# Designing a minibinder against an Mrr domain protein

The target was a restriction endonuclease type IV Mrr domain-containing protein from unclassified Acidobacteriota.

Target sequence: MLTAAVIGTYGEVHATAWLRANGWRCYRNTQLPGATDIEAAAGTRSLLVQVKTAIWPNFPASLSGEEKRSIVARANRNQKEAWLAQLQINREGALVGSITWTKLN

Starting binder: DEIVKQALAMFEFEKEQAEKYGGSDAEAQDKIYDKYEKLVDKVEEEVDDEEEKEKLRRKIWIAFQKVNNDISFKN

Backbone model:
């Protein structure tokens, strides 16, 4: 059985891999609960990314109002873009389908 | 399958409105997500067969992803 922490870790790995494959330098933030999961940069753009992951056939949640306000406030303060990545994995942790990317600010 | 056709039409309509009237991408994606959730709720309420329910939810999710990501990646 996959735990919530393991599920979240797989999601962050997949989102990071996607960003890196698409030209972003990434830093996973694994140290602060509730913090932005990934920080990324390319050219003049800087991103704060929150990741929501579910095991297929479940669907990933969106952000609560409080979560959204928090990441958007941090992004605006630092002149960064705030993003939500939503994805699904199978029981082996492999990505199912593609990642849904939503800009929050 | 009529629900899926309606889902695509609704999501594409919101995308077209955002393109036409210059609202923010985040606002457009919020509206599309709200319609997605309402369609999922409708499937949960109206479809009894669990296999058909899952199939419809998956199709609606895929339609949502396509339109949402078109907005995210139009740059």
């Amino acid at each position: 059985m996959l735990t919530a922490a393991v599920i979240g870790t797989y999601g962050e790995v997949h989102a990071t891999a996607w960003l890196r494959a698409n030209g972003w330098r990434c830093y996973r933030n694994t140290q602060l609960p509730g913090a932005t999961d990934i920080e990324a940069a390319a050219g003049t753009r800087s991103l704060l990314v929150q990741v929501k992951t579910a095991i297929w056939p479940n669907f990933p949640a969106s952000l609560s109002g409080e979560e959204k306000r928090s990441i958007v406030a941090r992004a605006n303060r630092n002149q960064k873009e705030a993003w939500l990545a939503q994805l699904q994995i199978n029981r082996e942790g492999a990505l199912v389908g593609s990642i849904t990317w939503t800009k929050l600010n | 399958d009529e629900i899926v056709k309606q889902a695509l039409a609704m999501f594409e309509f919101e995308k077209e409105q955002a393109e036409k009237y210059g609202g923010s991408d985040a606002e457009a994606q919020d509206k599309i997500y709200d319609k997605y959730e309402k369609l999922v709720d409708k499937v949960e309420e109206e479809v009894d067969d669990e296999e058909e329910k899952e199939k419809l939810r998956r199709k609606i999710w895929i339609a949502f992803q396509k339109v949402n990501n078109d907005i995210s990646f139009k740059n």

Every structure and outcome below was computed, and nothing about binding was measured.

## Binder helices 2 and 3

The first mutant, D30Y/W61A, ranked worse than the starting design. It replaced an acid on binder helix 2 with an aromatic ring and cut a tryptophan on helix 3 back to a methyl group. Neither design could be placed reliably on the target, so contacts did not explain the drop.

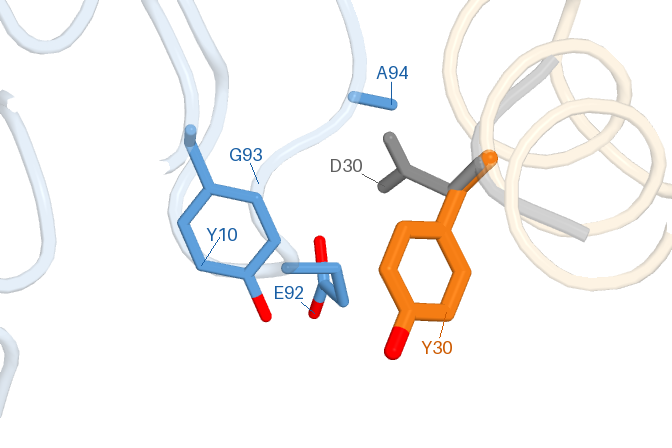
D30Y near target Y10, E92, G93 and A94, with the old binder laid onto the new pose (old side chain gray, new one orange, target residues blue). In every panel, a dashed line is a polar contact in that particular model; only those that persist from model to model count as bonds in the text.

Q29E/R57S, also made from the starting design, ranked worse too. Adding an acid to helix 2 and removing an arginine from helix 3 made the binder more negative, but its placement remained too uncertain to tie the result to any contact.

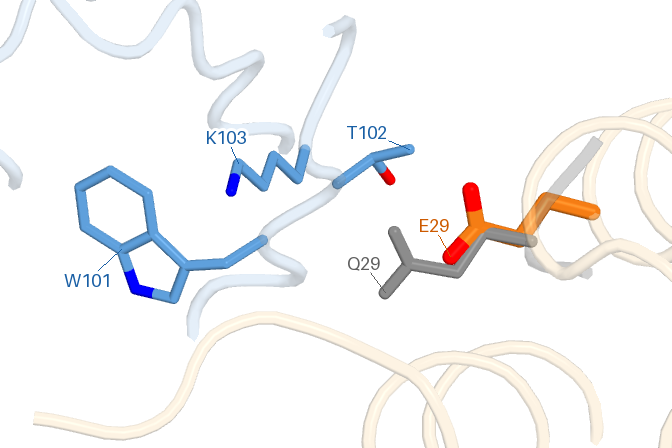
Q29E beside target W101, T102 and K103.

R58Q ranked better and became the best design so far. With a shorter, neutral side chain at this helix 3 position, the binder took up a well-defined pose. Its Q58 hydrogen-bonded to target W56 and Q88 and rested against target F59. An amide can both donate and accept hydrogen bonds, and it probably fitted this partly aromatic site more easily than the long, charged arginine.

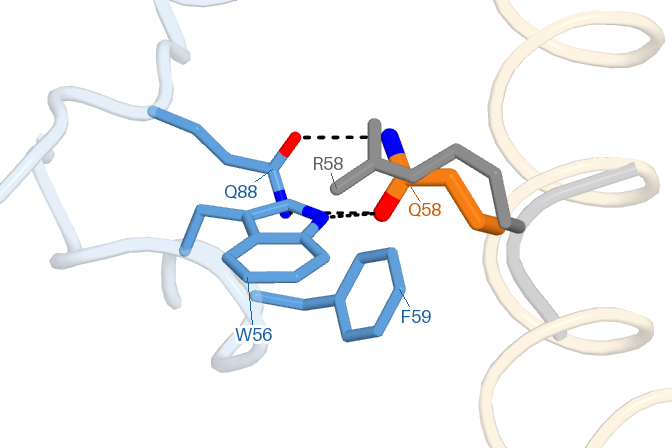
R58Q among target W56, F59 and Q88.

## The target's C-terminal stretch

R57Y/N69D ranked far worse than the R58Q design. On helix 3, binder R57 had lain against target F59, while binder N69 had hydrogen-bonded to the backbone of target I99 and W101. The mutant had no dependable pose. Aspartate lacks asparagine's donor group, which may have mattered, although the rigid tyrosine could also have been responsible.

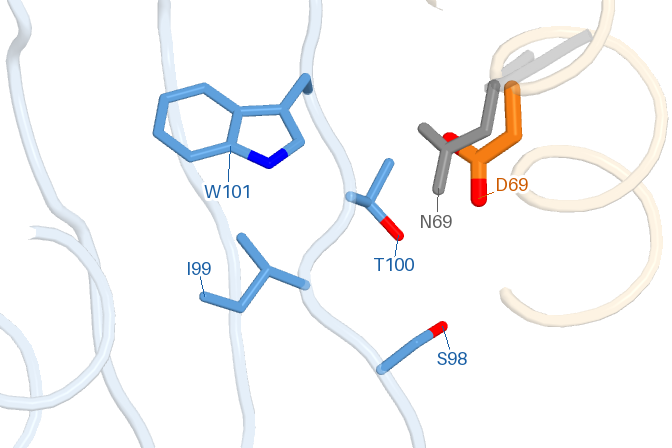
N69D along target S98, I99, T100 and W101.

The mutant A26M/F73V also ranked far worse. Binder A26 on helix 2 had sat against target L104 and N105, and binder F73 on helix 3 against target W18 and W101. Lengthening the former and shrinking the latter left the binder without a clear placement. Valine probably covered the tryptophans poorly, but its effect could not be separated from the methionine's.

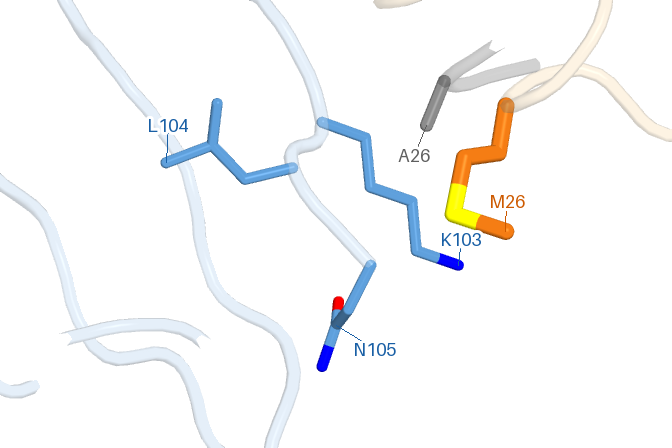
A26M near target K103, L104 and N105.

Combining A26V/N69S gave a design that ranked far worse, again with an uncertain pose. A branched valine, which helices accommodate less readily than alanine, replaced the residue beside target L104 and N105. Serine may have been too short to reproduce asparagine's bonds to the backbone of target I99 and W101. Either edit could have done the damage.

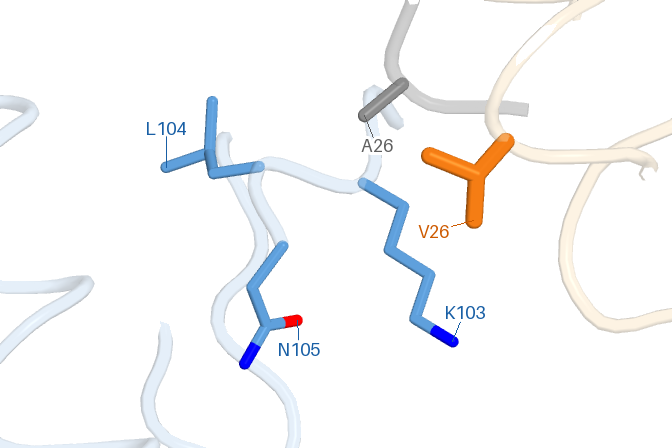
A26V near target K103, L104 and N105.

E54L/Q65A, a pair of helix 3 edits, ranked worse. Binder L54 settled against target P57, which the glutamate had only grazed. Binder Q65, however, had hydrogen-bonded to target T100 and the backbone of target S98, and alanine hardly reached either. Binder A26 also lost its packing with target L104 and N105. These losses plausibly outweighed the new nonpolar contact.

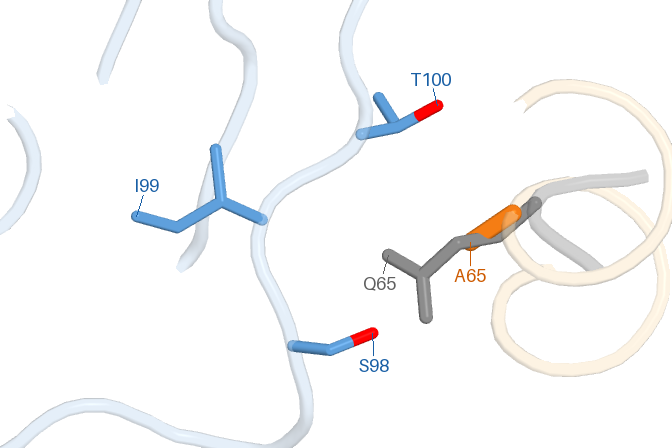
Q65A opposite target S98, I99 and T100.

## Target K68 and the loop around F59

D30E ranked about the same and was not kept. Both aspartate and glutamate at this helix 2 position formed a salt bridge with target K68, suggesting that the flexible lysine could accommodate either length. Binder A26 lost contact with target N105 at no evident cost.

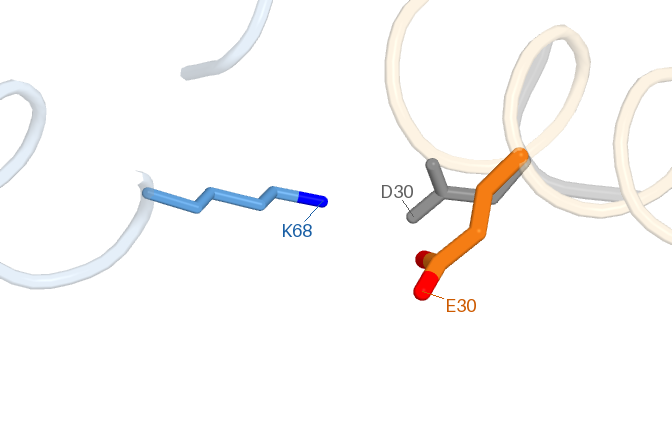
D30E facing target K68.

On its own, W61L ranked far worse. The binder's tryptophan had spread from helix 3 across target F59, P60, Q86 and T100, and with leucine there was no reliable pose. Since leucine is also hydrophobic, the site appeared to need the broad, flat surface of the indole ring.

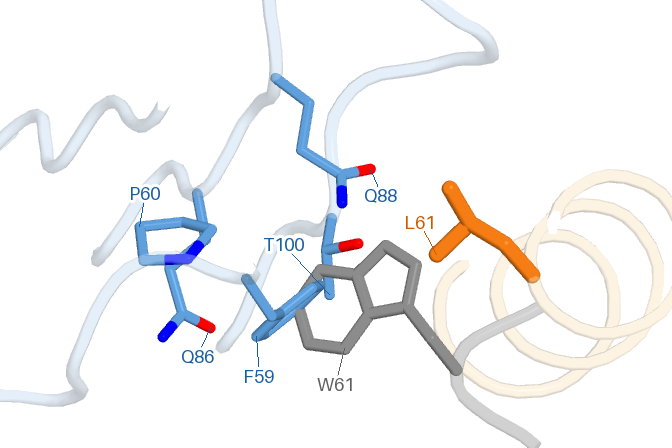
W61L with target F59, P60, Q86, Q88 and T100.

Y36F ranked far better and was carried forward with R58Q. The tyrosine on helix 2 had only brushed target F59, whereas phenylalanine packed against it. Binder V40 also reached that ring, and binder R57 gained a hydrogen bond to the backbone of target P57. Removing the hydroxyl probably let the helix settle onto a nonpolar patch without burying a polar group. In exchange, binder A26 left target L104 and N105, and binder Q29 lost a bond to the backbone of target K103.

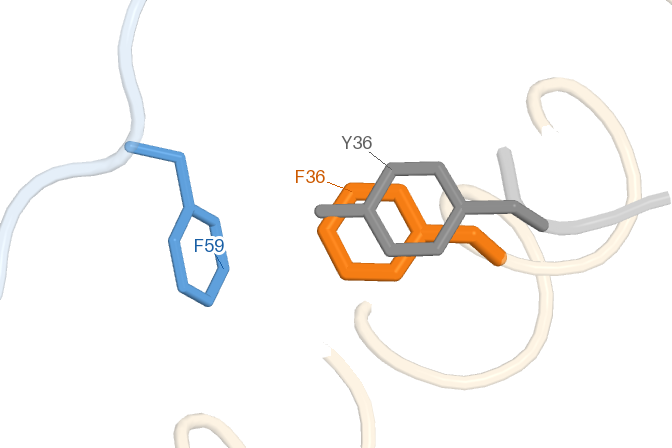
Y36F next to target F59.

## Around target W101, T102 and P57

N69D/F73H ranked worse than the Y36F/R58Q design. Binder D69 touched target T100 and still bonded to the backbone of target W101, but no longer to that of I99, as would be expected without an amide donor. The more polar binder H73 gave up phenylalanine's contacts with target W18 and W101 and found no lasting replacement. New contacts from binder Y33 to target P60 and from binder E54 to target P57 did not compensate.

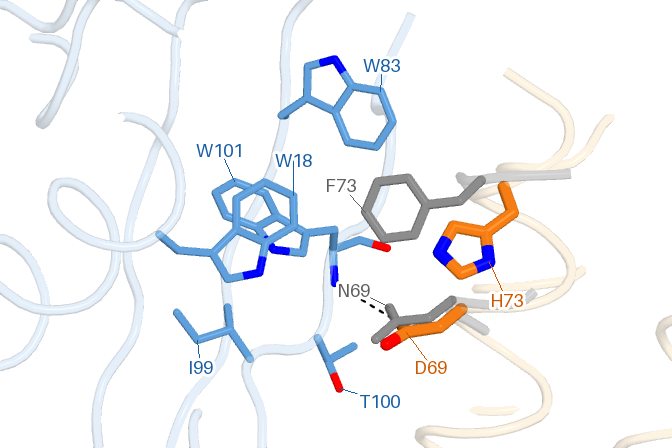
N69D/F73H with target W18, W83, I99, T100 and W101.

The single edit Q29K ranked far worse. The binder's glutamine on helix 2 had rested on target T102, and the lysine mutant could not be placed with confidence. One possible reason was repulsion, since this part of the helix faced target K68 and K103.

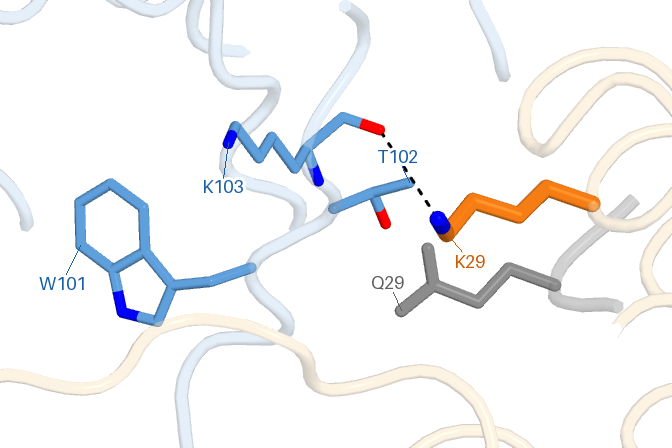
Q29K beside target W101, T102 and K103.

A26S/R57F likewise ranked far worse, although it kept a defined pose. Binder A26 had skimmed target K103, and serine made only glancing contact with target K68, K103 and L104. Binder F57 still lay against target F59 but lacked arginine's charge and its bond to the backbone of target P57, a residue that binder E54 now packed against. Together with the earlier tyrosine mutant, this hinted that aromatic rings suited position 57 poorly, though neither was tested alone.

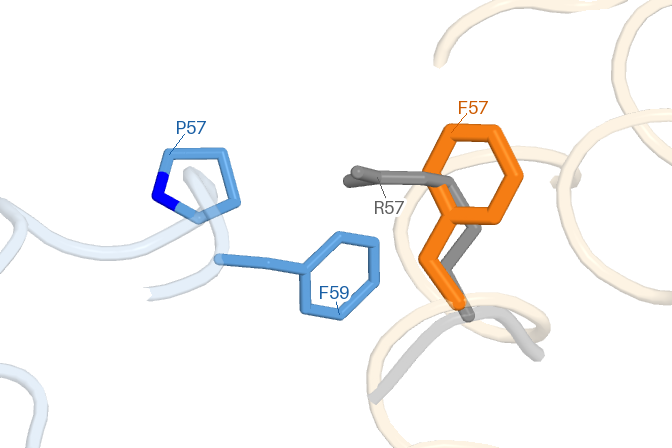
R57F by target P57 and F59.

With N69F/S72I, the design ranked far worse and had no trustworthy pose. Binder N69 had bonded to the backbone of target I99 and W101, while binder S72 had bonded to that of W101 and touched target W83. Neither new side chain could form such bonds, so the pair probably crowded the target's backbone while leaving its polar groups unpaired.

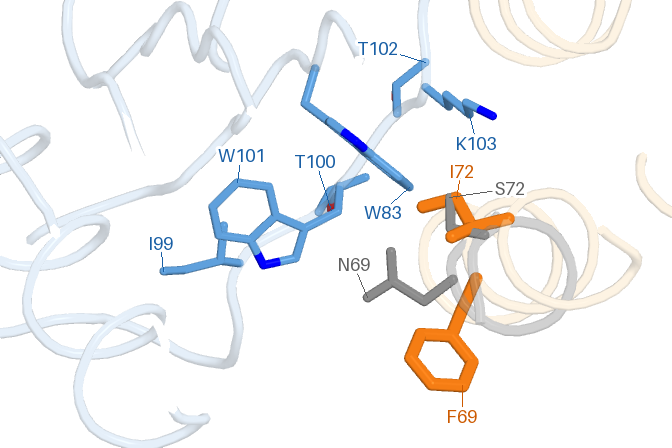
N69F/S72I with target W83 and the stretch from I99 to K103.

## The edges at target K103 and W56

A26N/D48E ranked better, and both edits joined the best design so far. Where alanine had scarcely met target K103, binder N26 hydrogen-bonded to its backbone and to target K68. Binder position 48, in a loop, made no persistent target contact with either acid. The asparagine was therefore the likelier contributor, although no mutant isolated it.

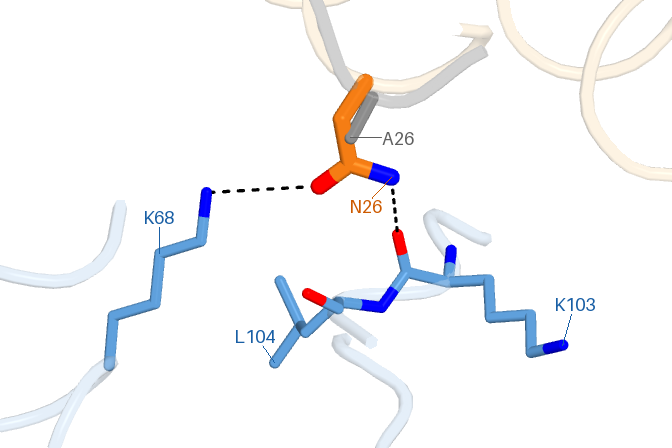
A26N with target K68, K103 and L104.

E54I/R57K ranked better still and was also kept. Binder I54 packed against target W56 and P57, nonpolar rings that the glutamate had only grazed. Binder K57 retained a positive charge and contact with target F59 but lost the bond to the backbone of target P57, so that bond appeared dispensable. Elsewhere, binder F64 met target T100 and binder V40 left target F59. Better nonpolar coverage by isoleucine was a plausible explanation, but the lysine may have contributed.

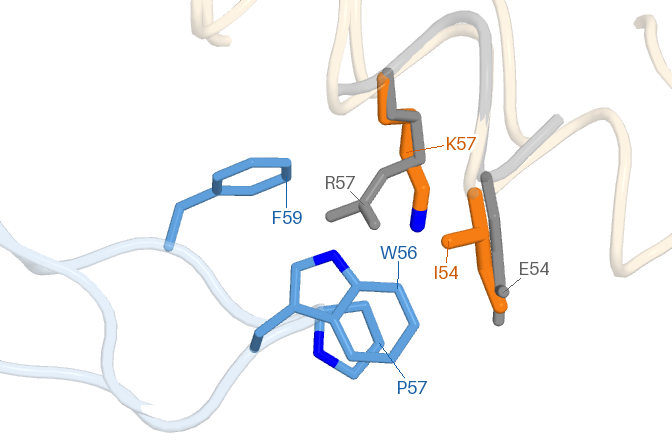
E54I/R57K against target W56, P57 and F59.

Against that design, A7V/N26I ranked worse. Binder position 7 on helix 1 had no stable target contact before or after. Binder I26 traded the hydrogen bonds to target K68 and K103 for packing against target L104 and N105. Binder V40, W61 and Q65 gained packing, while binder F64 lost it. The result suggested that nonpolar bulk at position 26 was a poor substitute for asparagine's bonds.

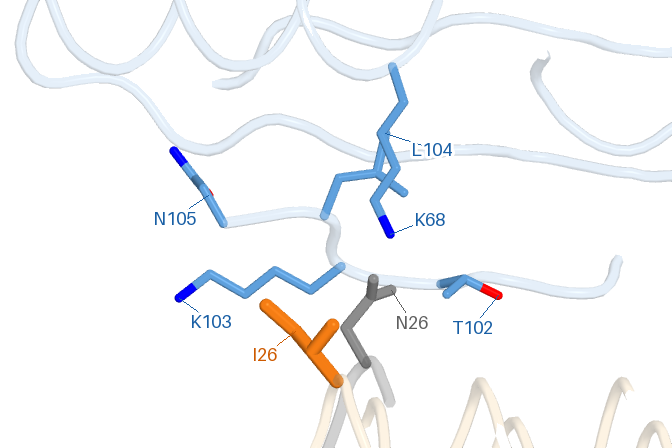
N26I with target K68 and the stretch from T102 to N105.

## The target's tryptophan cluster

F73M ranked worse than the best design so far. The binder's phenylalanine had touched target W18, W83 and W101, whereas methionine reached only W18 and W101. A rigid aromatic ring probably filled this cluster better than a thin, flexible chain.

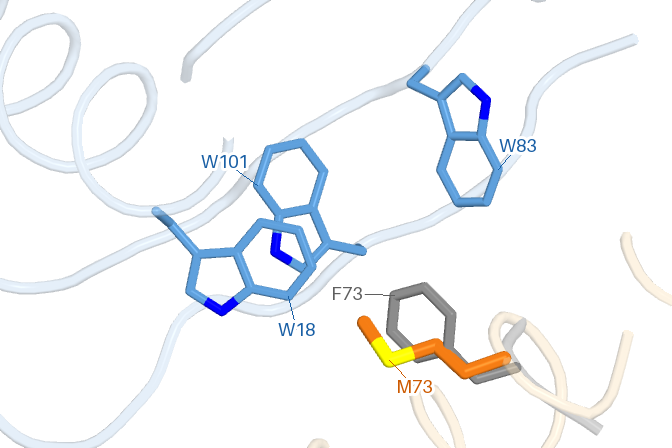
F73M among target W18, W83 and W101.

The mutant N26H/F73L ranked far worse. Binder H26 lay against target K68 and L104 and formed backbone-mediated hydrogen bonds with them, but lost the bond to target K103. Binder L73 kept the tryptophan contacts and added target W24 and L47. Despite some extra packing elsewhere, binder F64 left target T100, and binder N68 and N69 lost their bonds to the backbone of target W101 and I99, respectively. The new contacts may have come at the price of pulling helix 3 out of alignment with that backbone.

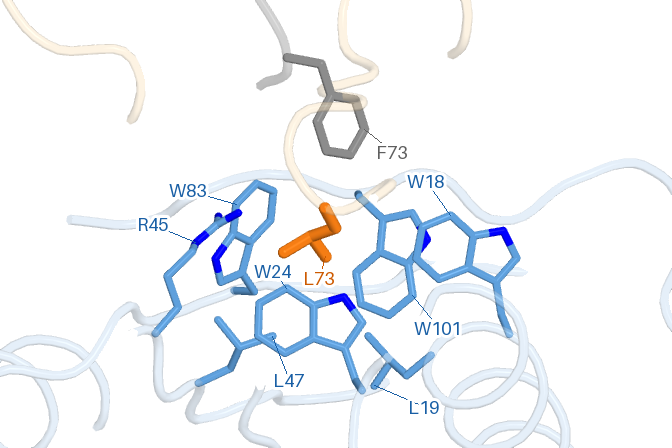
F73L with target W18, W24, L47, W83 and W101, with the old binder laid onto the new pose.

## The whole interface

The best design overall carried A26N/Y36F/D48E/E54I/R57K/R58Q. It ranked far better than the start and had a confidently predicted interface.

Final binder: DEIVKQALAMFEFEKEQAEKYGGSDNEAQDKIYDKFEKLVDKVEEEVEDEEEKIKLKQKIWIAFQKVNNDISFKN

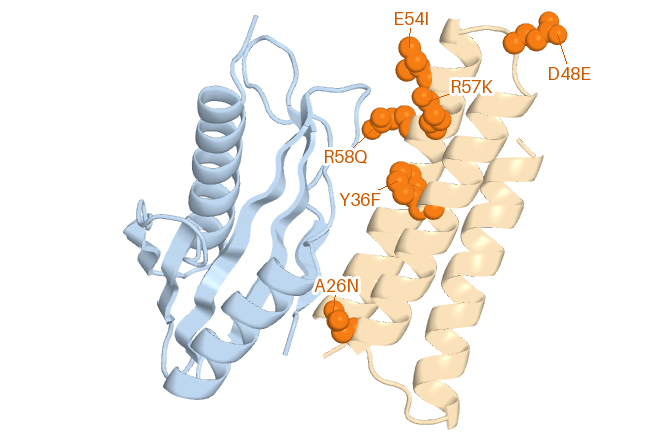
The final complex, with the target pale blue, the binder pale orange and side chains that differ from the start as orange spheres.

The predictions favored nonpolar cover for the target loop from W56 to P60, supplied by binder F36, I54, the broad ring of W61 and the flexible chain of K57. Beside these, a neutral amide at binder position 58 bonded to target W56 and Q88. Along target S98 to T102, they favored hydrogen-bonding side chains at binder Q65, N68, N69 and S72, followed by an aromatic F73 among the target's tryptophans. Near target K68, they favored asparagine at binder position 26 and accepted either acid at position 30.

The clearest things to avoid in the binder, as computed, were lysine at 29, a ring hydroxyl at 36, arginine at 58, leucine at 61 and methionine at 73. Paired edits also argued, less directly, against aromatic rings at 57 and against replacing the polar side chains that met the target's backbone. Extra packing did not improve the ranking when the backbone bonds of binder Q65 or N69 were lost.